The target is the TonB C-terminal domain-containing protein from a Bacteroidaceae bacterium.

Target sequence: MKIKHLFIIWCIVLFSNNIIAQSGRTIERTISGETYLIDTISLFVKNKNYKLPEGKQCDSFTIEDSSPLEKIFYNFLSKEKMNELVKSKAMVVLRIVCLPSGKIEAVSFLFRKKIFLSLAEIQSLEKKLINTQLKISTYCSGNHYVSMVAPIRFEKYTHVPL

Starting nanobody, numbered sequentially along the chain: QVQLVESGGGLVQAGGSLRLSCAASGFTGPISNMGWYRQAPGKEREFVAAIRWSDGSTYYADSVKGRFTISRDNAKNTVYLQMNSLKPEDTAVYYCAVLAPYEDFPGFYYQYWGQGTQVTVSS

The predicted pose of the binder on its target:
């Protein structure tokens, strides 16, 4: 291994605000009393306080009405920010944990290419999502929850439906 | 690109039988389950039957137990719904659905829907 290569690694560790020293690719950021885990390599963001619900993950379910979730994205961002995201074809995948009642209990964010939302924007979106009730049916017995994804392509939300 | 192709719908007299089929293609990962859902005019979509792909376990709505049988051809990613003793209340558009991981998201599922096939049971 070249000494120059080792020196570059050392400089990154010393000047990178301790991202590598904090167990590699995951960092923590706190805003408005909530702490977020940010994986800078996989572009993954989650609220540290959210846990999986009790019970087993159910793989037998239907999402009958997800429109309450989609409505959030029509008026979530300023027009200027929205135009930027549409031009860049920005996409984020929401990973959603939901109770059989349709209540969203947790959401995490997997970004494509880069994290293009500020942490404040992510927190605002998370709060709106957690307050959202989906219409689902589950067909598992006993205590359970469902895990689903919602791929969000921002160009879909450029025109508010009537 | 995931594609679901339903067939076998039609018009049948009460007490009759129909067999639906659904072929799935274009998945990047293993199917979690396949199933059938239905929506009657003015009603919400409801679960009918499903089969878990890993072990072939079957699940039925109470309204169809004993009359409907779900089965599969695992090699062809095809699911079948044998509908016997049909009632006018079974009249609906029947949708094939596949629950599968979205891309490489293990443990997180996405519901894929077919376009539906009409089943009409005359009294």
């Amino acid at each position: 291994m070249k000494i120059k290569h080792l020196f570059i690694i050392w400089c990154i560790v010393l000047f990178s605000n301790n991202i590598i020293a904090q167990s590699g690719r995951t960092i923590e950021r706190t805003i408005s009393g909530e702490t977020y885990l940010i994986d800078t390599i996989s572009l993954f963001v989650k609220n540290k306080n959210y846990k999986l619900p009790e019970g087993k993950q159910c793989d037998s379910f239907t999402i009958e009405d997800s429109s309450p979730l989609e409505k959030i994205f029509y008026n979530f961002l300023s027009k200027e920010k929205m135009n930027e995201l549409v031009k860049s074809k920005a996409m984020v995948v929401l990973r959603i944990v939901c109770l059989p009642s349709g209540k969203i209990e947790a959401v995490s964010f997997l970004f494509r290419k880069k994290i293009f939302l500020s942490l404040a924007e992510i927190q605002s979106l998370e709060k709106k999502l957690i307050n959202t009730q989906l219409k689902i049916s589950t067909y598992c017995s006993g205590n359970h929850y469902v895990s689903m994804v919602a791929p969000i392509r921002f160009e879909k939300y450029t025109h508010v439906p009537l | 690109q995931v594609q679901l192709v339903e067939s076998g719908g039609g018009l049948v007299q009460a007490g009759g039988s129909l067999r639906l089929s659904c072929a799935a293609s274009g998945f990047t990962g293993p199917i979690s389950n396949m199933g059938w859902y239905r929506q009657a005019p003015g009603k919400e979509r409801e679960f009918v039957a499903a089969i878990r792909w890993s072990d072939g376990s079957t699940y039925y709505a109470d309204s169809v137990k004993g009359r409907f049988t779900i089965s599969r051809d695992n090699a062809k990613n095809t699911v079948y719904l044998q509908m016997n003793s049909l009632k006018p209340e079974d009249t609906a558009v029947y949708y094939c659905a596949v629950l599968a991981p979205y891309e490489d998201f293990p443990g997180f599922y996405y519901q894929y829907w077919g376009q539906g096939t009409q089943v009409t049971v005359s009294s």

Every structure and binding outcome here is computed rather than measured.

Q: Is predicted binding preserved, improved or reduced by Phe108Val/Tyr109Arg in the nanobody's CDR3?

A: Preserved, so the starting design stays. Phe108 lies against target Arg95, Ser147, Met148 and Val149, which the smaller valine only grazes. Arg109 keeps the tyrosine's packing on target Asp59 and Phe61 and its backbone hydrogen bonds to Ser147 and Val149, and adds a salt bridge to Asp59. The pose shifts: binder Phe105 loses most of its packing, while binder Phe47 meets target Glu64. Gains and losses may cancel.

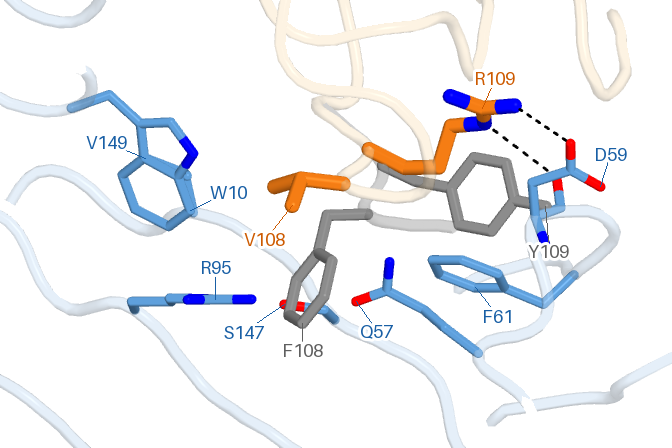
Phe108Val/Tyr109Arg near target Asp59, Phe61, Arg95 and Val149, with the old binder laid onto the new pose, old side chains gray, new ones orange and target residues blue. Dashes in these pictures mark polar contacts in a single prediction; the discussion ignores those that don't recur across predictions.

Q: Should I expect Ser32Tyr/Phe108Glu to bind better or worse than the best design so far?

A: Far worse, and no reliable pose emerges from the prediction. Ser32 in CDR1 only brushes target Asp59, and tyrosine needs much more room. Glu108 puts a charge where a ring covered a partly nonpolar patch. Either swap could be responsible.

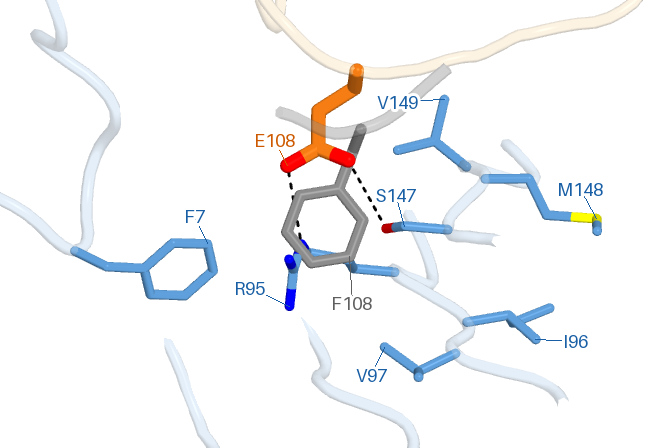
Phe108Glu with target Arg95, Ser147, Met148 and Val149.

Q: True or false: Leu99Asn/Tyr110Ser, both in CDR3, changes predicted binding very little.

A: False; it deteriorates sharply, and the binder cannot be placed with confidence. Leu99 rests on target Phe61, and Tyr110 on target Val149 and Pro151. Small polar side chains probably cover these greasy surfaces poorly.

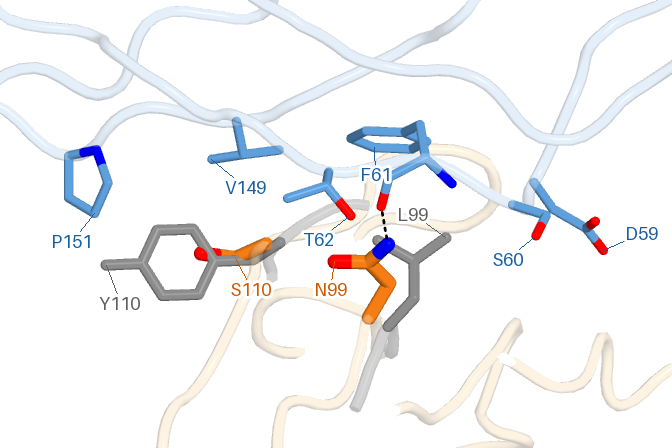
Leu99Asn/Tyr110Ser with target Phe61, Val149 and Pro151.

Q: Does Tyr110Phe alone preserve, improve or reduce modelled binding?

A: It reduces it. The swap removes only a hydroxyl, and either ring sits against target Val149 and Pro151, so the contacts do not explain the drop.

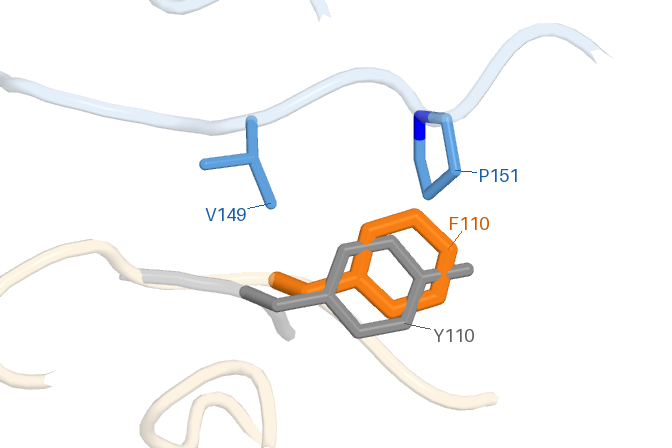
Tyr110Phe with target Val149 and Pro151.

Q: Suppose I order Phe108Met/Tyr109Ser. Is it predicted to bind better or worse than the best design so far?

A: Worse, so the starting design still stands. Met108 holds only Val149 of the target patch that phenylalanine covered. Ser109 gives up the packing on target Asp59 and Phe61 and the backbone bond to Ser147. Nearby, binder Phe105 leaves target Arg95 and Val149, and binder Gly107 loses its backbone bond to target Gln57. Unlike the earlier arginine, serine seems to offer nothing to offset the lost rings.

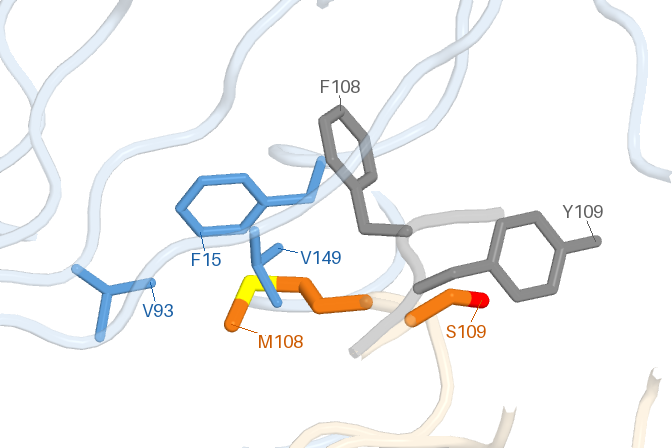
Phe108Met/Tyr109Ser with target Val93 and Val149, the old binder laid onto the new pose.

Q: True or false: Gln111Pro, late in CDR3, makes little difference to computed binding.

A: False; it falls steeply, leaving no trustworthy pose. Gln111 makes only glancing contact with target Phe61 and Thr62, so lost packing is an unlikely cause. Proline restricts the backbone and lacks an amide hydrogen, which may distort the loop.

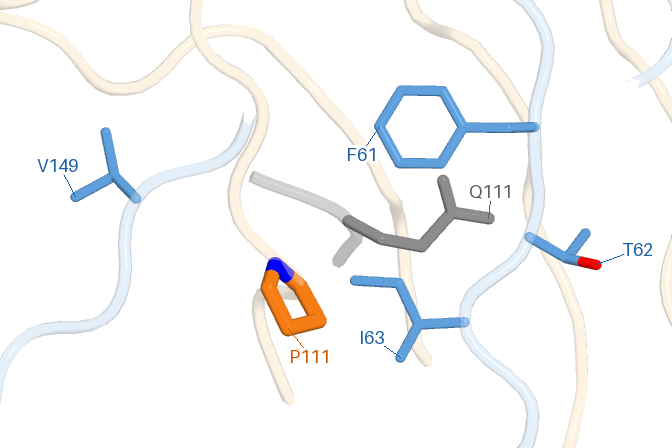
Gln111Pro with target Phe61, Thr62 and Ile63.

Q: Is predicted binding preserved, improved or reduced after Asp104Glu/Phe108Trp in CDR3?

A: Improved, and this becomes the best design so far. Asp104 has no lasting target contact, whereas the longer glutamate reaches a salt bridge with target Arg112. Trp108 keeps the phenylalanine's contacts and spreads onto target Ile96 and Val97, although binder Phe105 leaves target Val149. Both longer reach and a broader ring may help; this round cannot separate them.

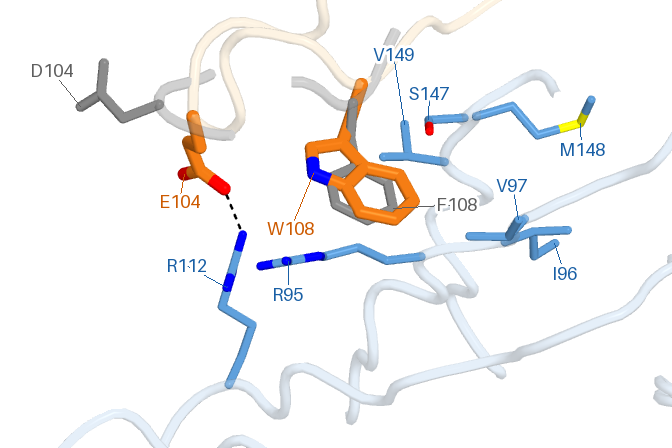
Asp104Glu/Phe108Trp with target Arg95, Ile96, Val97 and Arg112.

Q: Would Asn33Val/Ala50Val, in CDR1 and CDR2, be expected to bind better or worse than the best design so far?

A: Better, and both swaps carry forward. Position 33 trades a hydrogen bond to the backbone of target Phe61 for packing on Ser60. Val50 reaches target Thr62 and Tyr139, where alanine made no consistent contact. Binder Arg52 loses its hydrogen bond to target Ser60, so a close nonpolar fit may matter more here than those polar links.

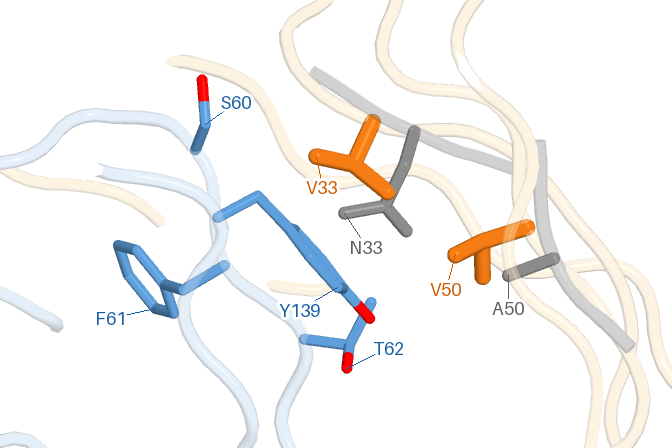
Asn33Val/Ala50Val with target Ser60, Phe61, Thr62 and Tyr139.

Q: True or false: on the best design so far, Tyr110Phe changes predicted binding very little.

A: False; it improves, and the swap is kept. The ring again lies on target Val149 and Pro151. Elsewhere, binder Glu44 moves away from the like charge of target Asp65, while binder Tyr37 loses a hydrogen bond to the target's Ile63 backbone and binder Val50 leaves target Thr62. Reduced repulsion might help, but the contacts give no clear reason. This same swap lowered predicted binding earlier, so its effect seems to depend on the surrounding design.

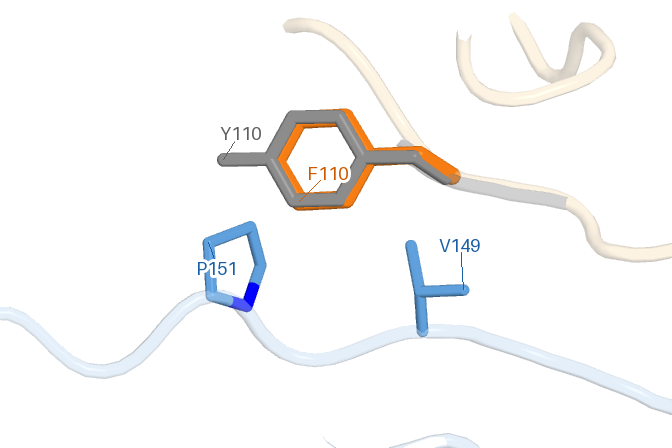
Tyr110Phe with target Val149 and Pro151.

Q: Does Arg52Ile/Tyr109Phe, in CDR2 and CDR3, preserve, improve or reduce modelled binding?

A: It improves it, giving a new best design so far. Arg52 touches target Ser60 and hydrogen-bonds to the backbone of Tyr139, while isoleucine packs on both residues. Phe109 retains the tyrosine's packing and backbone bonds, so the hydroxyl looks dispensable. Nonpolar cover for target Tyr139 is a plausible benefit, though neither swap is tested alone.

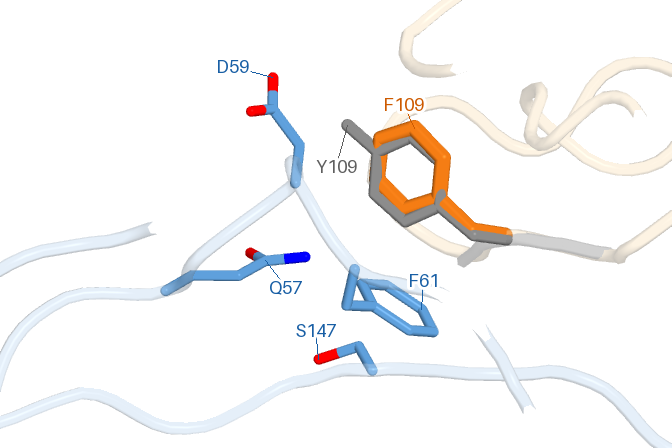
Tyr109Phe with target Gln57, Asp59, Phe61 and Ser147, the old binder laid onto the new pose.

Q: If I order Trp108Phe, should I expect better or worse binding than from the best design so far?

A: Worse, so tryptophan stays. The smaller ring touches target Met148 but no longer reaches Ile96 and Val97. Binder Tyr102 also leaves target Val93, and binder Glu103 loses a salt bridge with target Arg112, although binder Val33 gains contact with target Thr62. This single swap supports tryptophan's own contribution, probably through wider coverage.

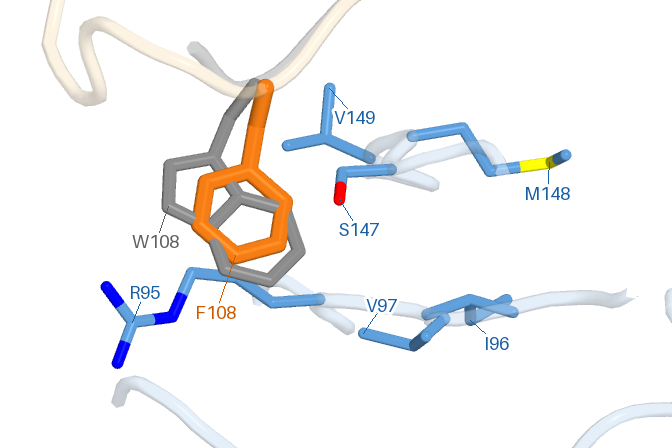
Trp108Phe with target Arg95, Ile96, Val97 and Met148.

Q: True or false: Leu99Ala/Phe105Ala in CDR3 leaves computed binding about the same.

A: False; it deteriorates greatly. Ala99 scarcely reaches target Phe61. Ala105 loses the ring's contact with target Leu110 and merely skims Arg95 and Val149. The salt bridge to target Arg112 passes from binder Glu103 to Glu104, and CDR1 gains packing on target Asp59 and Thr62, but this apparently cannot replace the missing hydrophobic bulk.

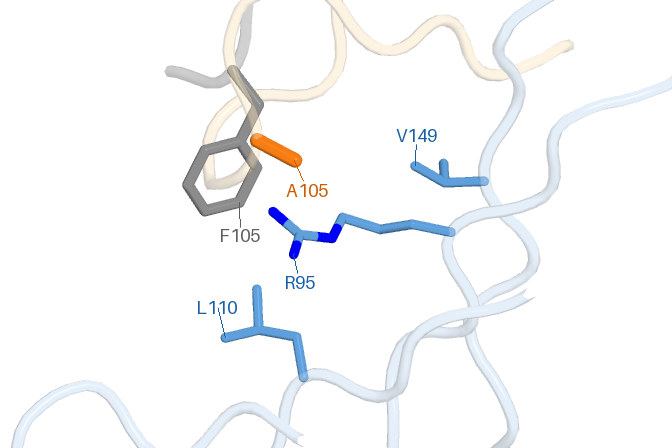
Phe105Ala with target Arg95, Leu110 and Val149.

Q: Is predicted binding preserved, improved or reduced by Leu99Phe/Phe105Leu?

A: Greatly reduced, with no dependable pose. Both positions stay hydrophobic, so shape probably matters too. A ring at 99 may crowd target Phe61, or leucine at 105 may fit poorly against target Leu110.

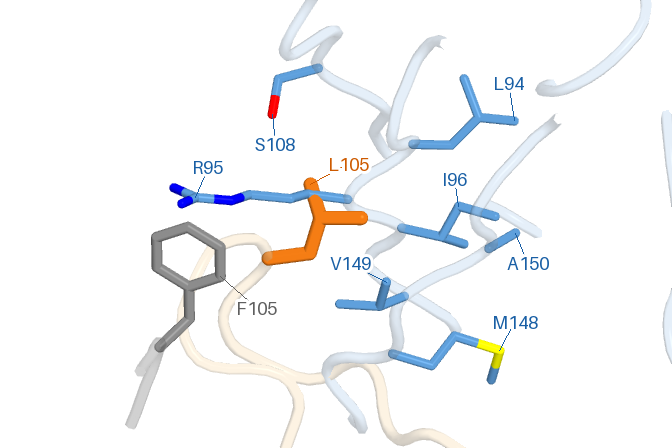
Phe105Leu with target Arg95, Met148 and Val149, the variant laid onto the earlier design's pose.

Q: Is Phe110Tyr/Gln111Trp expected to bind better or worse than the best design so far?

A: Far worse, and its placement is uncertain. Phe110 rests on target Pro151, while Gln111 now packs on target Ile63 and hydrogen-bonds to its backbone. Earlier designs dock with Tyr110, which makes the bulky tryptophan the likelier cause, though this is not isolated.

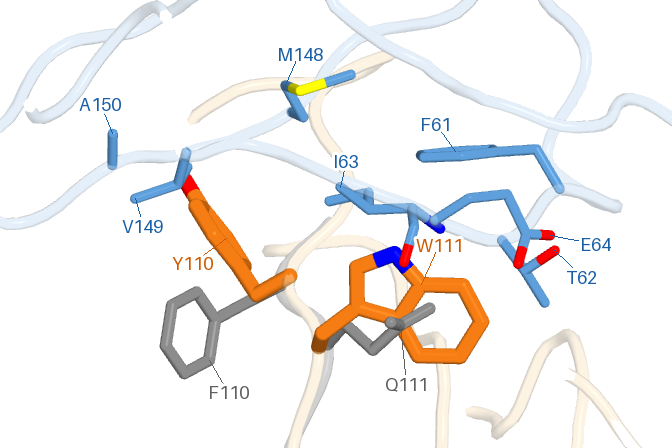
Phe110Tyr/Gln111Trp with target Phe61, Ile63 and Val149, the variant laid onto the earlier design's pose.

Q: True or false: Tyr102Ile in CDR3 has little effect on predicted binding.

A: False; it drops. Tyrosine spans target Val93, Val149 and Pro151, whereas isoleucine reaches only Val149. Binder Val33 gains contact with target Thr62, but binder Glu103 loses its salt bridge to target Arg112. This surface seems to call for a broad ring.

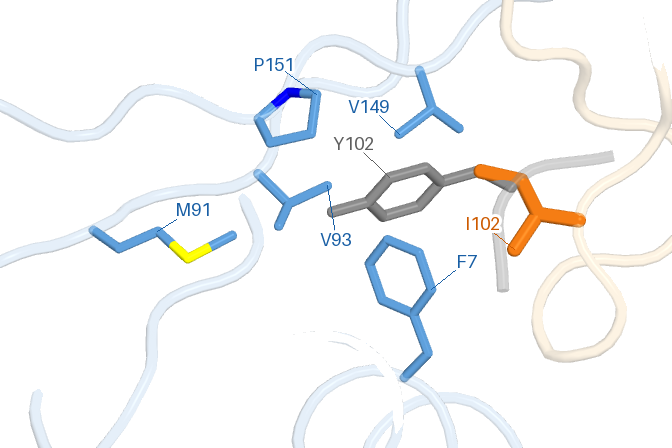
Tyr102Ile with target Val93, Val149 and Pro151.

The best design overall carries Asn33Val/Ala50Val/Arg52Ile/Asp104Glu/Phe108Trp/Tyr109Phe/Tyr110Phe. It has a confidently modelled interface and is predicted to bind far better than the start.

Final sequence: QVQLVESGGGLVQAGGSLRLSCAASGFTGPISVMGWYRQAPGKEREFVAVIIWSDGSTYYADSVKGRFTISRDNAKNTVYLQMNSLKPEDTAVYYCAVLAPYEEFPGWFFQYWGQGTQVTVSS

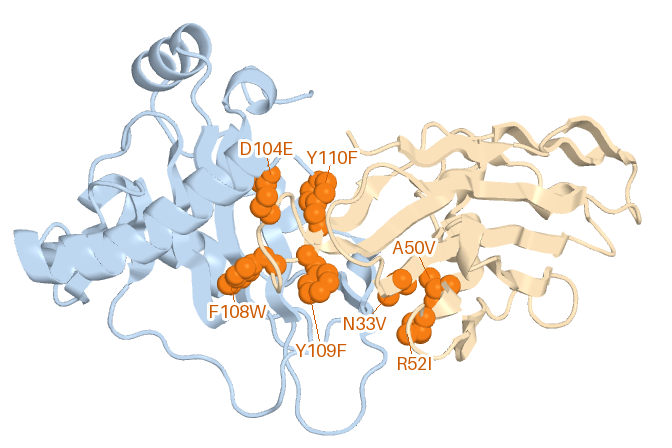
The whole final complex, with the target pale blue, the binder pale orange and side chains that differ from the start as orange spheres.

The predictions favor a CDR3 that covers the target's strands with large hydrophobic side chains: Tyr102 over target Val93, Val149 and Pro151, Phe105 on target Leu110, and Trp108 across target Arg95, Ile96 and Val97. Binder Leu99 and Phe109 cover target Phe61, with the backbone at 109 bonding to target Ser147 and Val149. A ring at binder 110 meets target Pro151, with the choice of phenylalanine or tyrosine depending on context.

Around this core, they favor branched nonpolar residues at binder 33, 50 and 52 against target Ser60 and Tyr139, a glutamate within reach of target Arg112, and binder Gln111 beside target Ile63. They argue against shrinking the rings at binder 102 or 108, putting small or polar residues in place of the hydrophobic core, exchanging the side chains at 99 and 105, and placing proline or, less certainly, tryptophan at 111.